Target, a CopZ zinc binding domain-containing protein from Oceanospirillales (possibly a single domain of it): MTQCCKKPAPQRASIRCSACGGALQAVEARTLLHLLRAPFNQALVEQGYYFCANADCDRVYQGEDGCGYSREQLRLEVGQKSRDPKRMLCYCFDINLERVMAERAQCGESASRAFVVEQTGQGRCACEIRNPSGRCCLKEFPR

Starting design, a 78-residue minibinder: MSEELRERFERLKGIFEELKRKYGELSSDRELREMHHIIIDVERAIEAEEEPMEIRSRINFFELEIRRWKREIERKLS

Folding the sequences together gives this model.
Amino acid sequence: MTQCCKKPAPQRASIRCSACGGALQAVEARTLLHLLRAPFNQALVEQGYYFCANADCDRVYQGEDGCGYSREQLRLEVGQKSRDPKRMLCYCFDINLERVMAERAQCGESASRAFVVEQTGQGRCACEIRNPSGRCCLKEFPR
Amino acid sequence: MSEELRERFERLKGIFEELKRKYGELSSDRELREMHHIIIDVERAIEAEEEPMEIRSRINFFELEIRRWKREIERKLS
Repeated sequence: MTQCCKKPAPQRASIRCSACGGALQAVEARTLLHLLRAPFNQALVEQGYYFCANADCDRVYQGEDGCGYSREQLRLEVGQKSRDPKRMLCYCFDINLERVMAERAQCGESASRAFVVEQTGQGRCACEIRNPSGRCCLKEFPR
Repeated sequence: MSEELRERFERLKGIFEELKRKYGELSSDRELREMHHIIIDVERAIEAEEEPMEIRSRINFFELEIRRWKREIERKLS
């Protein structure tokens, strides 16, 4: 666990993960509040938060103050941090990579992907509280 | 699982259902679906007999989200 009680001298902020140097994506604090294990979600500082999508980096979230949260501190497996062929693609409808790839192999297309497209078009997703990135899961699908 | 946590959760579900009945038409399908997912997450944690701290954390989130949702309703009524 990295100590975050020391800040570097002020300079223009980089939108980069301090653990891996990769790019960060903004994410709402409510996503962290829901997906972090207790007690890590009990006293989130009011600030901007970011999601690190680098699959080889153990950090999932980083605050503006540089404090981070690792995969072990979330209450679910982070599919974006996994190379597992069974990794989660769509948290809203529990669709994993294995299912999508099997569908494509059998039929050339994924019925599961088509279902998610239809459901999200009807406003029936909950990605801000179900997806660790807080974003639409369709971008996680292969192709 | 403490009886206090279960009673608190049932109270919060009652508040949600009443607000949905009165103001559901002001809410998007997304907002209502999010609330249902939050409720399901609490129910699953209780059924799995997770640690009381984890169950309380999910109930706390449900309460915060009810308050957030109420503020959105009030904004639309003003």

The site on the target combines a helical stretch bearing Arg30, Leu33 and His34 with loops around Arg37 to Pro39, Arg75, Cys92 to Asp94, and Gly123 to Arg130. The binder's second helix lies mainly along the last of these loops, while its third helix faces target residues 30 to 41. Every structure and every effect on binding described here comes from computation, with nothing measured.

## Round 1

The first swap puts arginine in place of the binder's Glu54, which rests against target Arg37 and Ala38 and hydrogen-bonds to the Ala38 backbone. Predicted affinity decreases sharply, and the variant has no reliable docked position. Reversing the charge near target Arg37 and Arg75 probably brings repulsion while sacrificing the hydrogen bond. Glu54 stays.

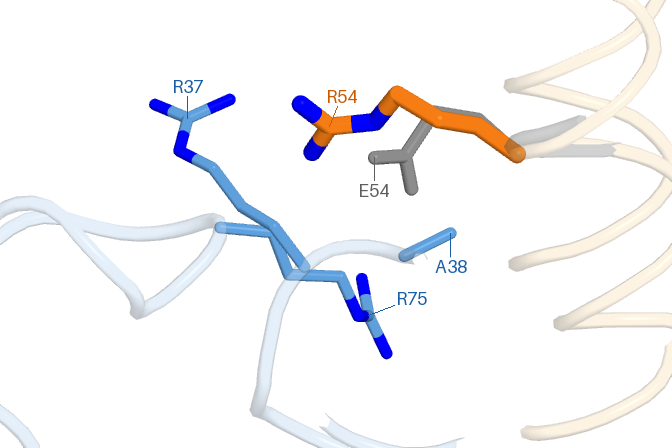
Arginine in place of Glu54, overlaid on the earlier pose near target Arg37, Ala38 and Arg75, with the old side chain gray, the new one orange and target residues blue. Each close-up shows one of several predicted models, with close polar atoms joined by dashes; the discussion ignores those that don't recur across predictions.

## Round 2

The binder takes serine in place of Arg30, alanine in place of Glu34 and glutamine in place of Glu65. Its Arg30 shares a backbone hydrogen bond with target Gly123. Both glutamates form salt bridges with the target's Arg30, and Glu34 also touches target Ala126 and Ile129.

The set is expected to reduce affinity greatly and is dropped. Ser30 adds a hydrogen bond to the target's Cys125 backbone, but Ala34 reaches only Ile129, and Gln65 offers target Arg30 just a neutral hydrogen bond. Giving up both bridges may be the cost, though no swap is isolated.

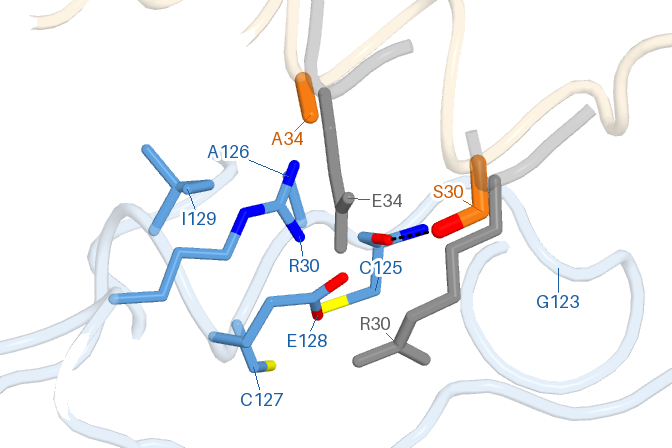
Serine in place of Arg30 and alanine in place of Glu34, with target Arg30, Gly123 and Cys125 to Ile129.

## Round 3

Leucine goes in place of the binder's Arg68, which lies against the target's Arg30 despite their matching charges. This is predicted to diminish binding severely, so Arg68 remains. Leu68 makes no lasting contact, and binder Phe61 loses touch with target Arg30 and Ile129. The arginine may help seat this part of the helix, outweighing any repulsion.

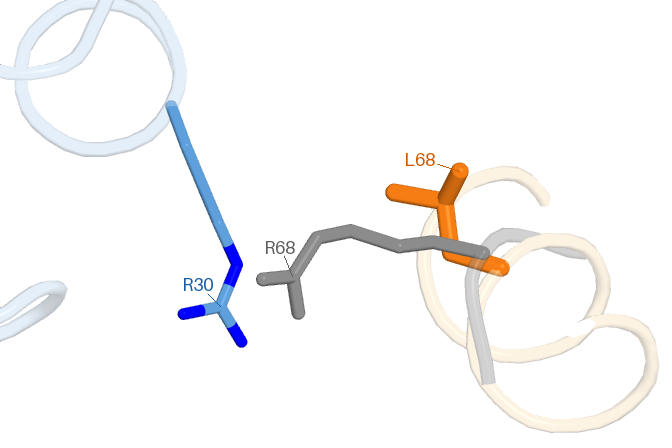
Leucine in place of Arg68, with target Arg30.

## Round 4

Next comes histidine in place of the binder's Asp41, which hydrogen-bonds to target His34 and forms a salt bridge with target Arg75. Predicted affinity falls steeply, with no dependable binding arrangement, and the swap is discarded. A small acid probably suits the space between target Arg75 and Arg130 better than a bulkier, mostly neutral ring.

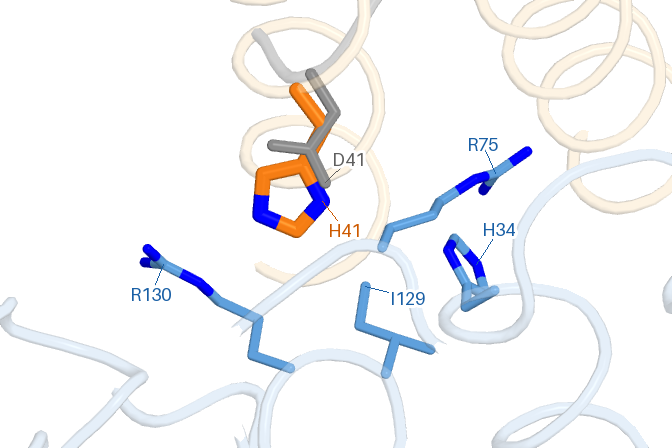
Histidine in place of Asp41, with target His34, Arg75, Ile129 and Arg130.

## Round 5

This round tries phenylalanine in place of Ile38, glutamine in place of Asp41 and methionine in place of Glu54. The binder's Ile38 touches target Ile129, while the two acids hold target His34, Arg75 and the Ala38 backbone.

The combination is expected to reduce affinity drastically and is not kept. No convincing complex emerges. Removing two acids from a positive surface is a plausible cause, but crowding by the new ring could also contribute.

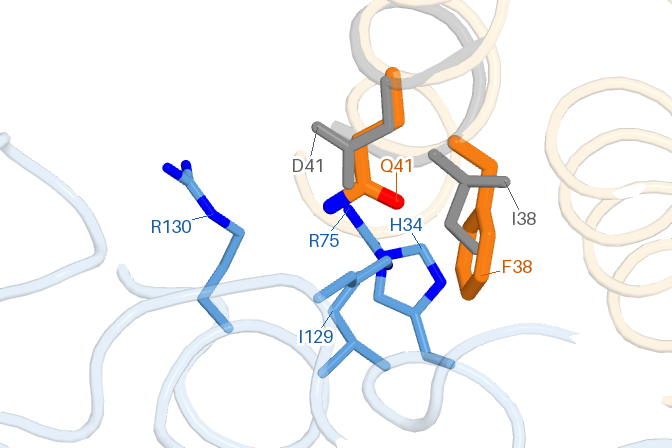
Phenylalanine in place of Ile38 and glutamine in place of Asp41, overlaid on the earlier pose near target His34, Arg75, Ile129 and Arg130.

## Round 6

Methionine is tried in place of the binder's Arg33, which contacts target Phe93, Arg124 and Cys125 and hydrogen-bonds to the Arg124 backbone. The swap is predicted to boost binding, making this the best design so far.

Met33 still lies against Arg124 and Cys125. Binder His37 now reaches target Cys92, and binder Asp41 gains a salt bridge with target Arg130. Methionine likely preserves a flexible nonpolar contact without pressing a positive charge against Arg124.

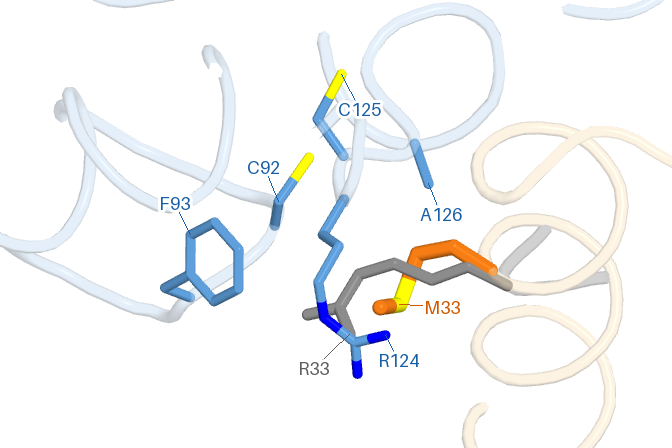
Methionine in place of Arg33, with target Cys92, Phe93 and Arg124 to Ala126.

## Round 7

The swap is phenylalanine in place of the binder's His37, which sits against target Cys92, Ala126 and Arg130. Predicted affinity decreases, and histidine is retained. Phe37 touches the same residues, although binder Met33 slips off target Cys125. A ring with no polar group may fit less well here, but the contacts offer only a weak explanation.

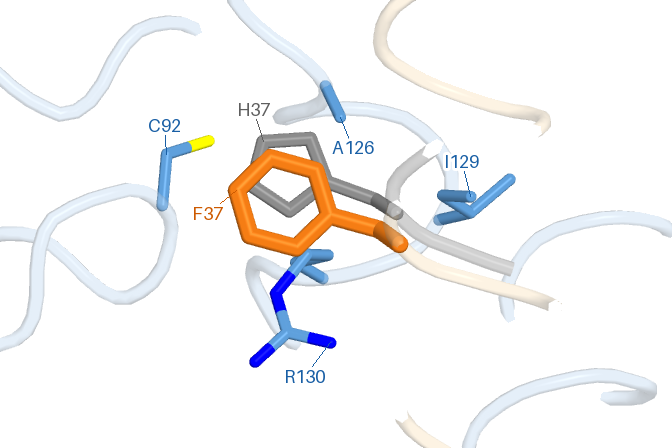
Phenylalanine in place of His37, with target Cys92, Ala126, Ile129 and Arg130.

## Round 8

Tryptophan goes in place of the binder's Arg68, the neighbor of target Arg30. This is expected to reduce affinity and is set aside. Trp68 finds no stable partner, and binder Phe61 loses contact with target Arg30 and His34. As with leucine, a hydrophobic replacement seems to unsettle the third helix.

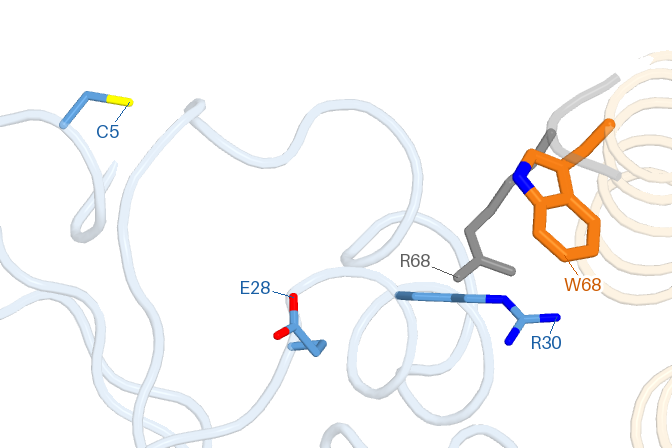
Tryptophan in place of Arg68, with target Cys5, Glu28 and Arg30.

## Round 9

Here the binder has glutamine in place of Arg30, whose backbone bonds to that of target Gly123. Predicted affinity is essentially unchanged, and the swap is not adopted. Gln30 keeps that bond and adds another to the backbone of target Cys4. Since the original contact runs through the main chain, the arginine side chain was probably contributing little.

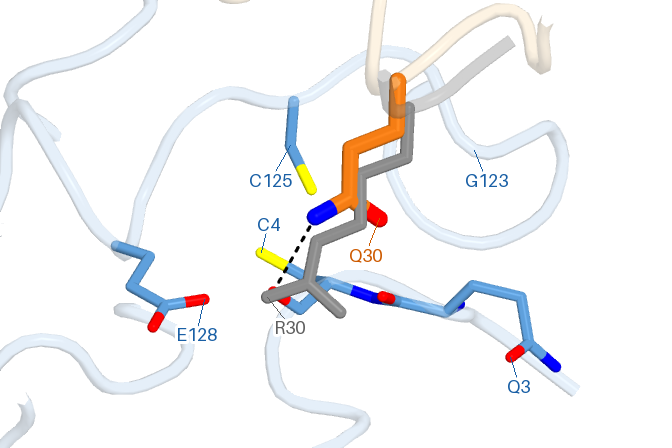
Glutamine in place of Arg30, with target Gln3, Cys4, Gly123, Cys125 and Glu128.

## Round 10

The binder receives lysine in place of Arg30, isoleucine in place of Glu34 and isoleucine in place of Phe61. Its Arg30 bonds to target Gly123. Glu34 bridges to target Arg30 and touches Ala126 and Ile129, but lies near the like-charged Glu128. Phe61 spans target Arg30, Leu33, His34 and Ile129.

Predicted affinity increases, and all three swaps enter the best design so far. Lys30 forms a salt bridge with target Glu128 and a hydrogen bond to the Cys125 backbone. Ile34 covers target Ala126 and Ile129 without an opposing charge. Ile61 touches just target Leu33 and His34, and binder Arg58 and Glu65 gain hydrogen bonds to that histidine. Better charge matching and a closer fit may both help, but this round cannot divide the credit.

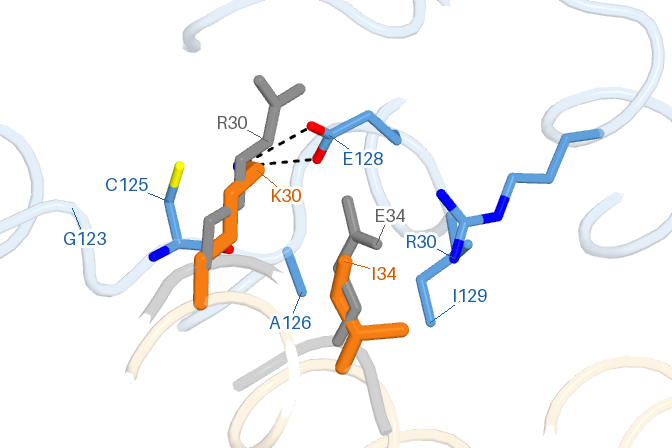
Lysine in place of Arg30 and isoleucine in place of Glu34, with target Arg30, Gly123, Cys125, Ala126, Glu128 and Ile129.

## Round 11

The swaps are lysine in place of Leu32, glutamate in place of Arg44 and isoleucine in place of Met53. The binder's Leu32 has no regular target partner, Arg44 bridges to target Asp94 near Arg130, and Met53 touches target Ala38 and Pro39.

Binding is predicted to stay about level, so none is carried forward. Ile53 keeps the methionine's contacts, while Lys32 and Glu44 make no persistent ones. The Asp94 bridge appears dispensable, perhaps because repulsion from Arg130 offsets it.

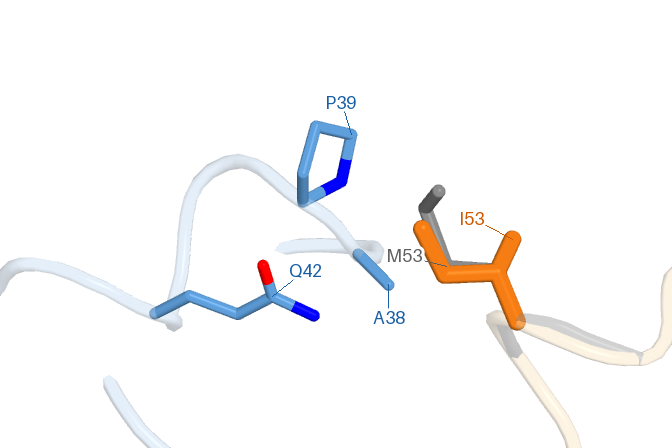
Isoleucine in place of Met53, with target Ala38, Pro39 and Gln42.

## Round 12

This variant has phenylalanine in place of Lys30, glutamine in place of His37 and lysine in place of Glu54. The binder's Lys30 holds target Glu128 and Cys125, His37 now hydrogen-bonds to target Arg130, and Glu54 bonds to the target's Ala38 backbone.

The trio is predicted to diminish binding heavily and is rejected. It yields no trustworthy pose. The charge reversal at 54 echoes round 1, though either of the other swaps could add to the loss.

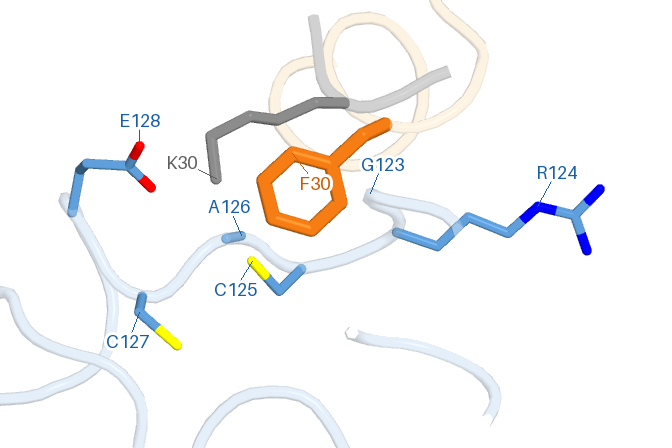
Phenylalanine in place of Lys30, overlaid on the earlier pose near target Gly123 to Glu128.

## Round 13

Glutamine goes in place of Lys30, tryptophan in place of Met33 and tyrosine in place of Glu54. These binder residues meet target Glu128 and Cys125, Arg124 and Cys125, and Arg37 and Ala38, respectively.

Predicted affinity decreases, leaving the best design so far as it was. Trp33 extends to target Phe93, but Gln30 lacks the Glu128 bridge, and Tyr54 leaves Ala38 and only grazes target Arg75. The lost polar contacts probably outweigh the added aromatic one.

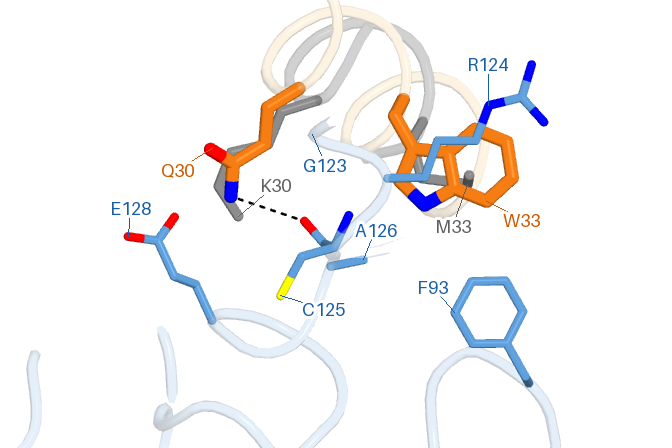
Glutamine in place of Lys30 and tryptophan in place of Met33, with target Phe93, Gly123 to Ala126 and Glu128.

## Round 14

Phenylalanine returns in place of the binder's Ile61, which touches target Leu33 and His34. The reversal is expected to reduce affinity, so isoleucine stays.

The ring regains target Arg30 and Ile129, yet binder Asp41 loses its bridge to target Arg75, and binder Ile38 and Met53 part from target His34 and Pro39. The larger side chain may shift its neighbors out of position. This single swap supports a role for Ile61 in the gain of round 10.

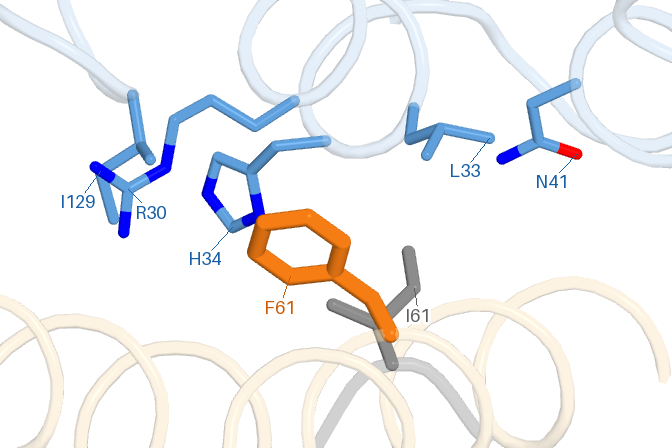
Phenylalanine in place of Ile61, with target Arg30, Leu33, His34, Asn41 and Ile129.

## Round 15

The binder now takes isoleucine in place of Met53, methionine in place of Glu54 and phenylalanine in place of Ile61. The first two hold the target's Arg37 to Pro39 loop, and the third meets Leu33 and His34.

A large decrease in affinity is predicted, and the set is dropped. Phe61 still touches target Leu33 and His34, but Ile53 loses steady contact and Met54 turns to target Arg75. The fall exceeds that for Phe61 alone, suggesting that release of the loop adds to it.

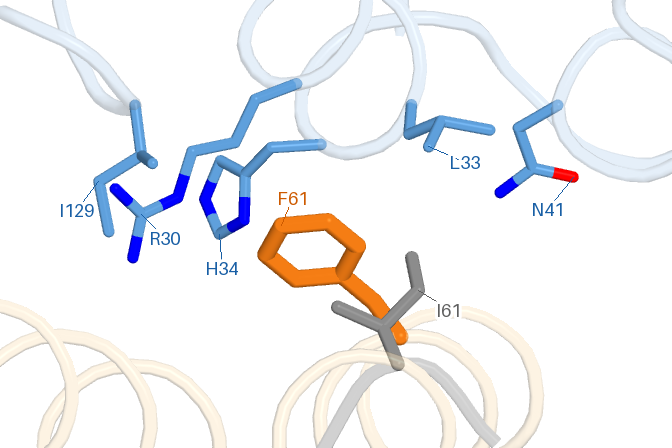
Phenylalanine in place of Ile61, with target Arg30, Leu33, His34, Asn41 and Ile129.

## Round 16

This round puts methionine in place of Ile34, valine in place of Ile38 and arginine in place of Leu64. The binder's Ile34 covers target Ala126 and Ile129, Ile38 meets target His34 and Ile129, and Leu64 skims target Leu33.

Predicted affinity hardly moves, and the swaps are not taken up. Met34 keeps both contacts, Val38 only brushes its partners, and Arg64 leans on Leu33. Small gains and losses may cancel.

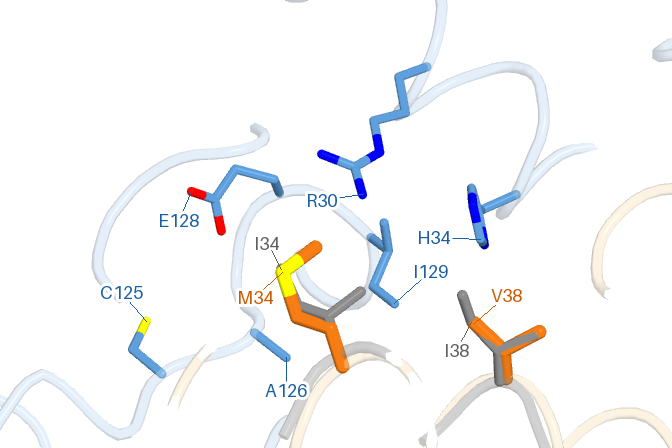
Methionine in place of Ile34 and valine in place of Ile38, with target Arg30, His34, Cys125, Ala126, Glu128 and Ile129.

## Round 17

The swaps are tyrosine in place of Lys30, asparagine in place of Ser57 and leucine in place of Arg58. The binder's Lys30 bridges to target Glu128, Ser57 hydrogen-bonds to target Asn41, and Arg58 bonds to the target's His34 backbone beside Arg75.

Together they are predicted to diminish binding and are left behind. Asn57 keeps the Asn41 bond, but Tyr30 offers Glu128 only a hydrogen bond and Leu58 scarcely reaches Arg75. Binder Asp41 also loses its Arg75 bridge. Weaker charge pairing is a likely factor.

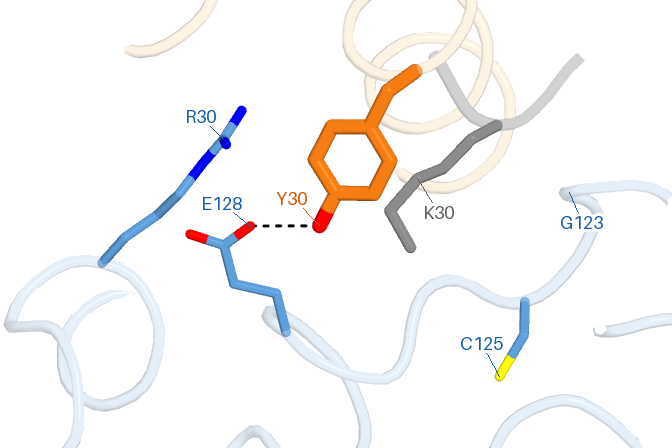
Tyrosine in place of Lys30, with target Arg30, Gly123, Cys125 and Glu128.

## Round 18

Asparagine goes in place of Asp29, tyrosine in place of His37 and glutamine in place of Arg58. The binder's Asp29 now bridges to target Arg124, His37 contacts target Cys92, Ala126 and Arg130, and Arg58 bonds to the target's His34 backbone.

The set is expected to leave affinity much the same and is not kept. Asn29 and Tyr37 hydrogen-bond to the backbones of target Gln122 and Cys92, respectively, while Gln58 only rests on target Arg75. New bonds may compensate for those lost, and tyrosine supplies a polar group that phenylalanine lacked.

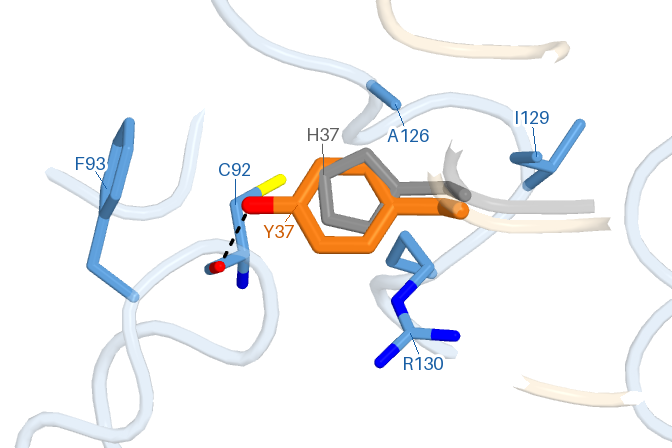
Tyrosine in place of His37, with target Cys92, Phe93, Ala126, Ile129 and Arg130.

## Round 19

Methionine is tested alone in place of the binder's Ile34, which lies on target Ala126 and Ile129. No appreciable change in affinity is predicted, and isoleucine remains. Met34 makes the same contacts, suggesting that either nonpolar shape serves this patch.

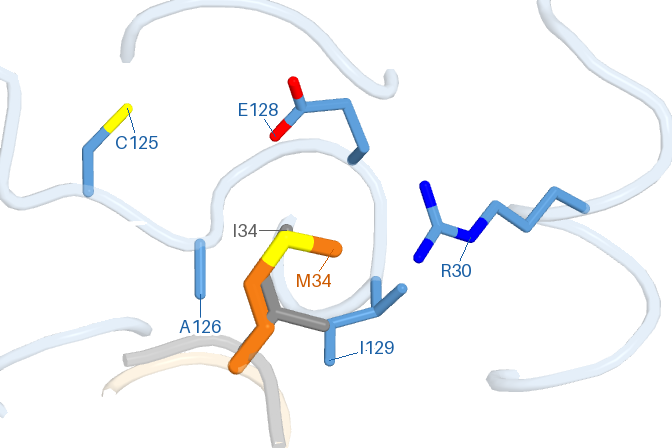
Methionine in place of Ile34, with target Arg30, Cys125, Ala126, Glu128 and Ile129.

## The resulting design

The overall best comes from round 10 and carries Lys30, Met33, Ile34 and Ile61. Its modelled interface is confident, and its predicted affinity is far above that of the starting design.

Final sequence: MSEELRERFERLKGIFEELKRKYGELSSDKELMIMHHIIIDVERAIEAEEEPMEIRSRINIFELEIRRWKREIERKLS

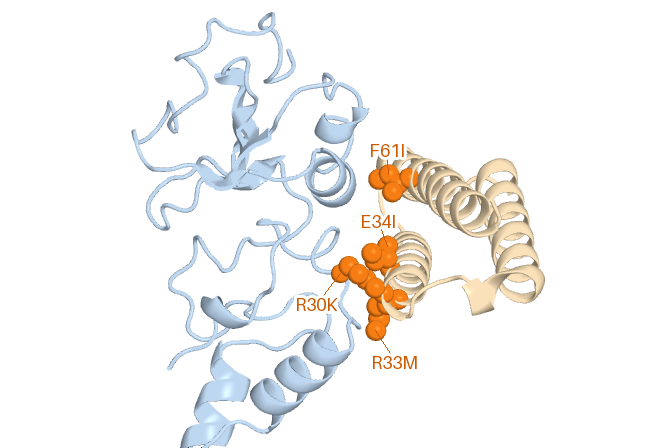
The final complex, with the target pale blue, the binder pale orange and the side chains that differ from the start as orange spheres.

## What this target wants

The predictions favor a nonpolar center flanked by well-placed charges. On the binder's second helix, that means methionine at 33 against target Arg124 and Cys125, and isoleucine or methionine at 34 over target Ala126 and Ile129. Position 37 seems to prefer a ring with a polar group. Lysine at 30 pairs with target Glu128, although its benefit is never isolated. On the third helix, isoleucine at 61 fares better than phenylalanine against target Leu33 and His34.

Binder Asp41, between target Arg75 and Arg130, and binder Glu54, beside target Arg37 and Ala38, look like anchors, since every variant replacing either has lower predicted affinity. Binder positions 29, 32, 44 and 64 appear more forgiving, though they are changed only in groups. The predictions argue against removing the two anchoring acids, putting a positive charge at 54, or replacing Arg68 with a hydrophobic residue merely because it lies near another arginine.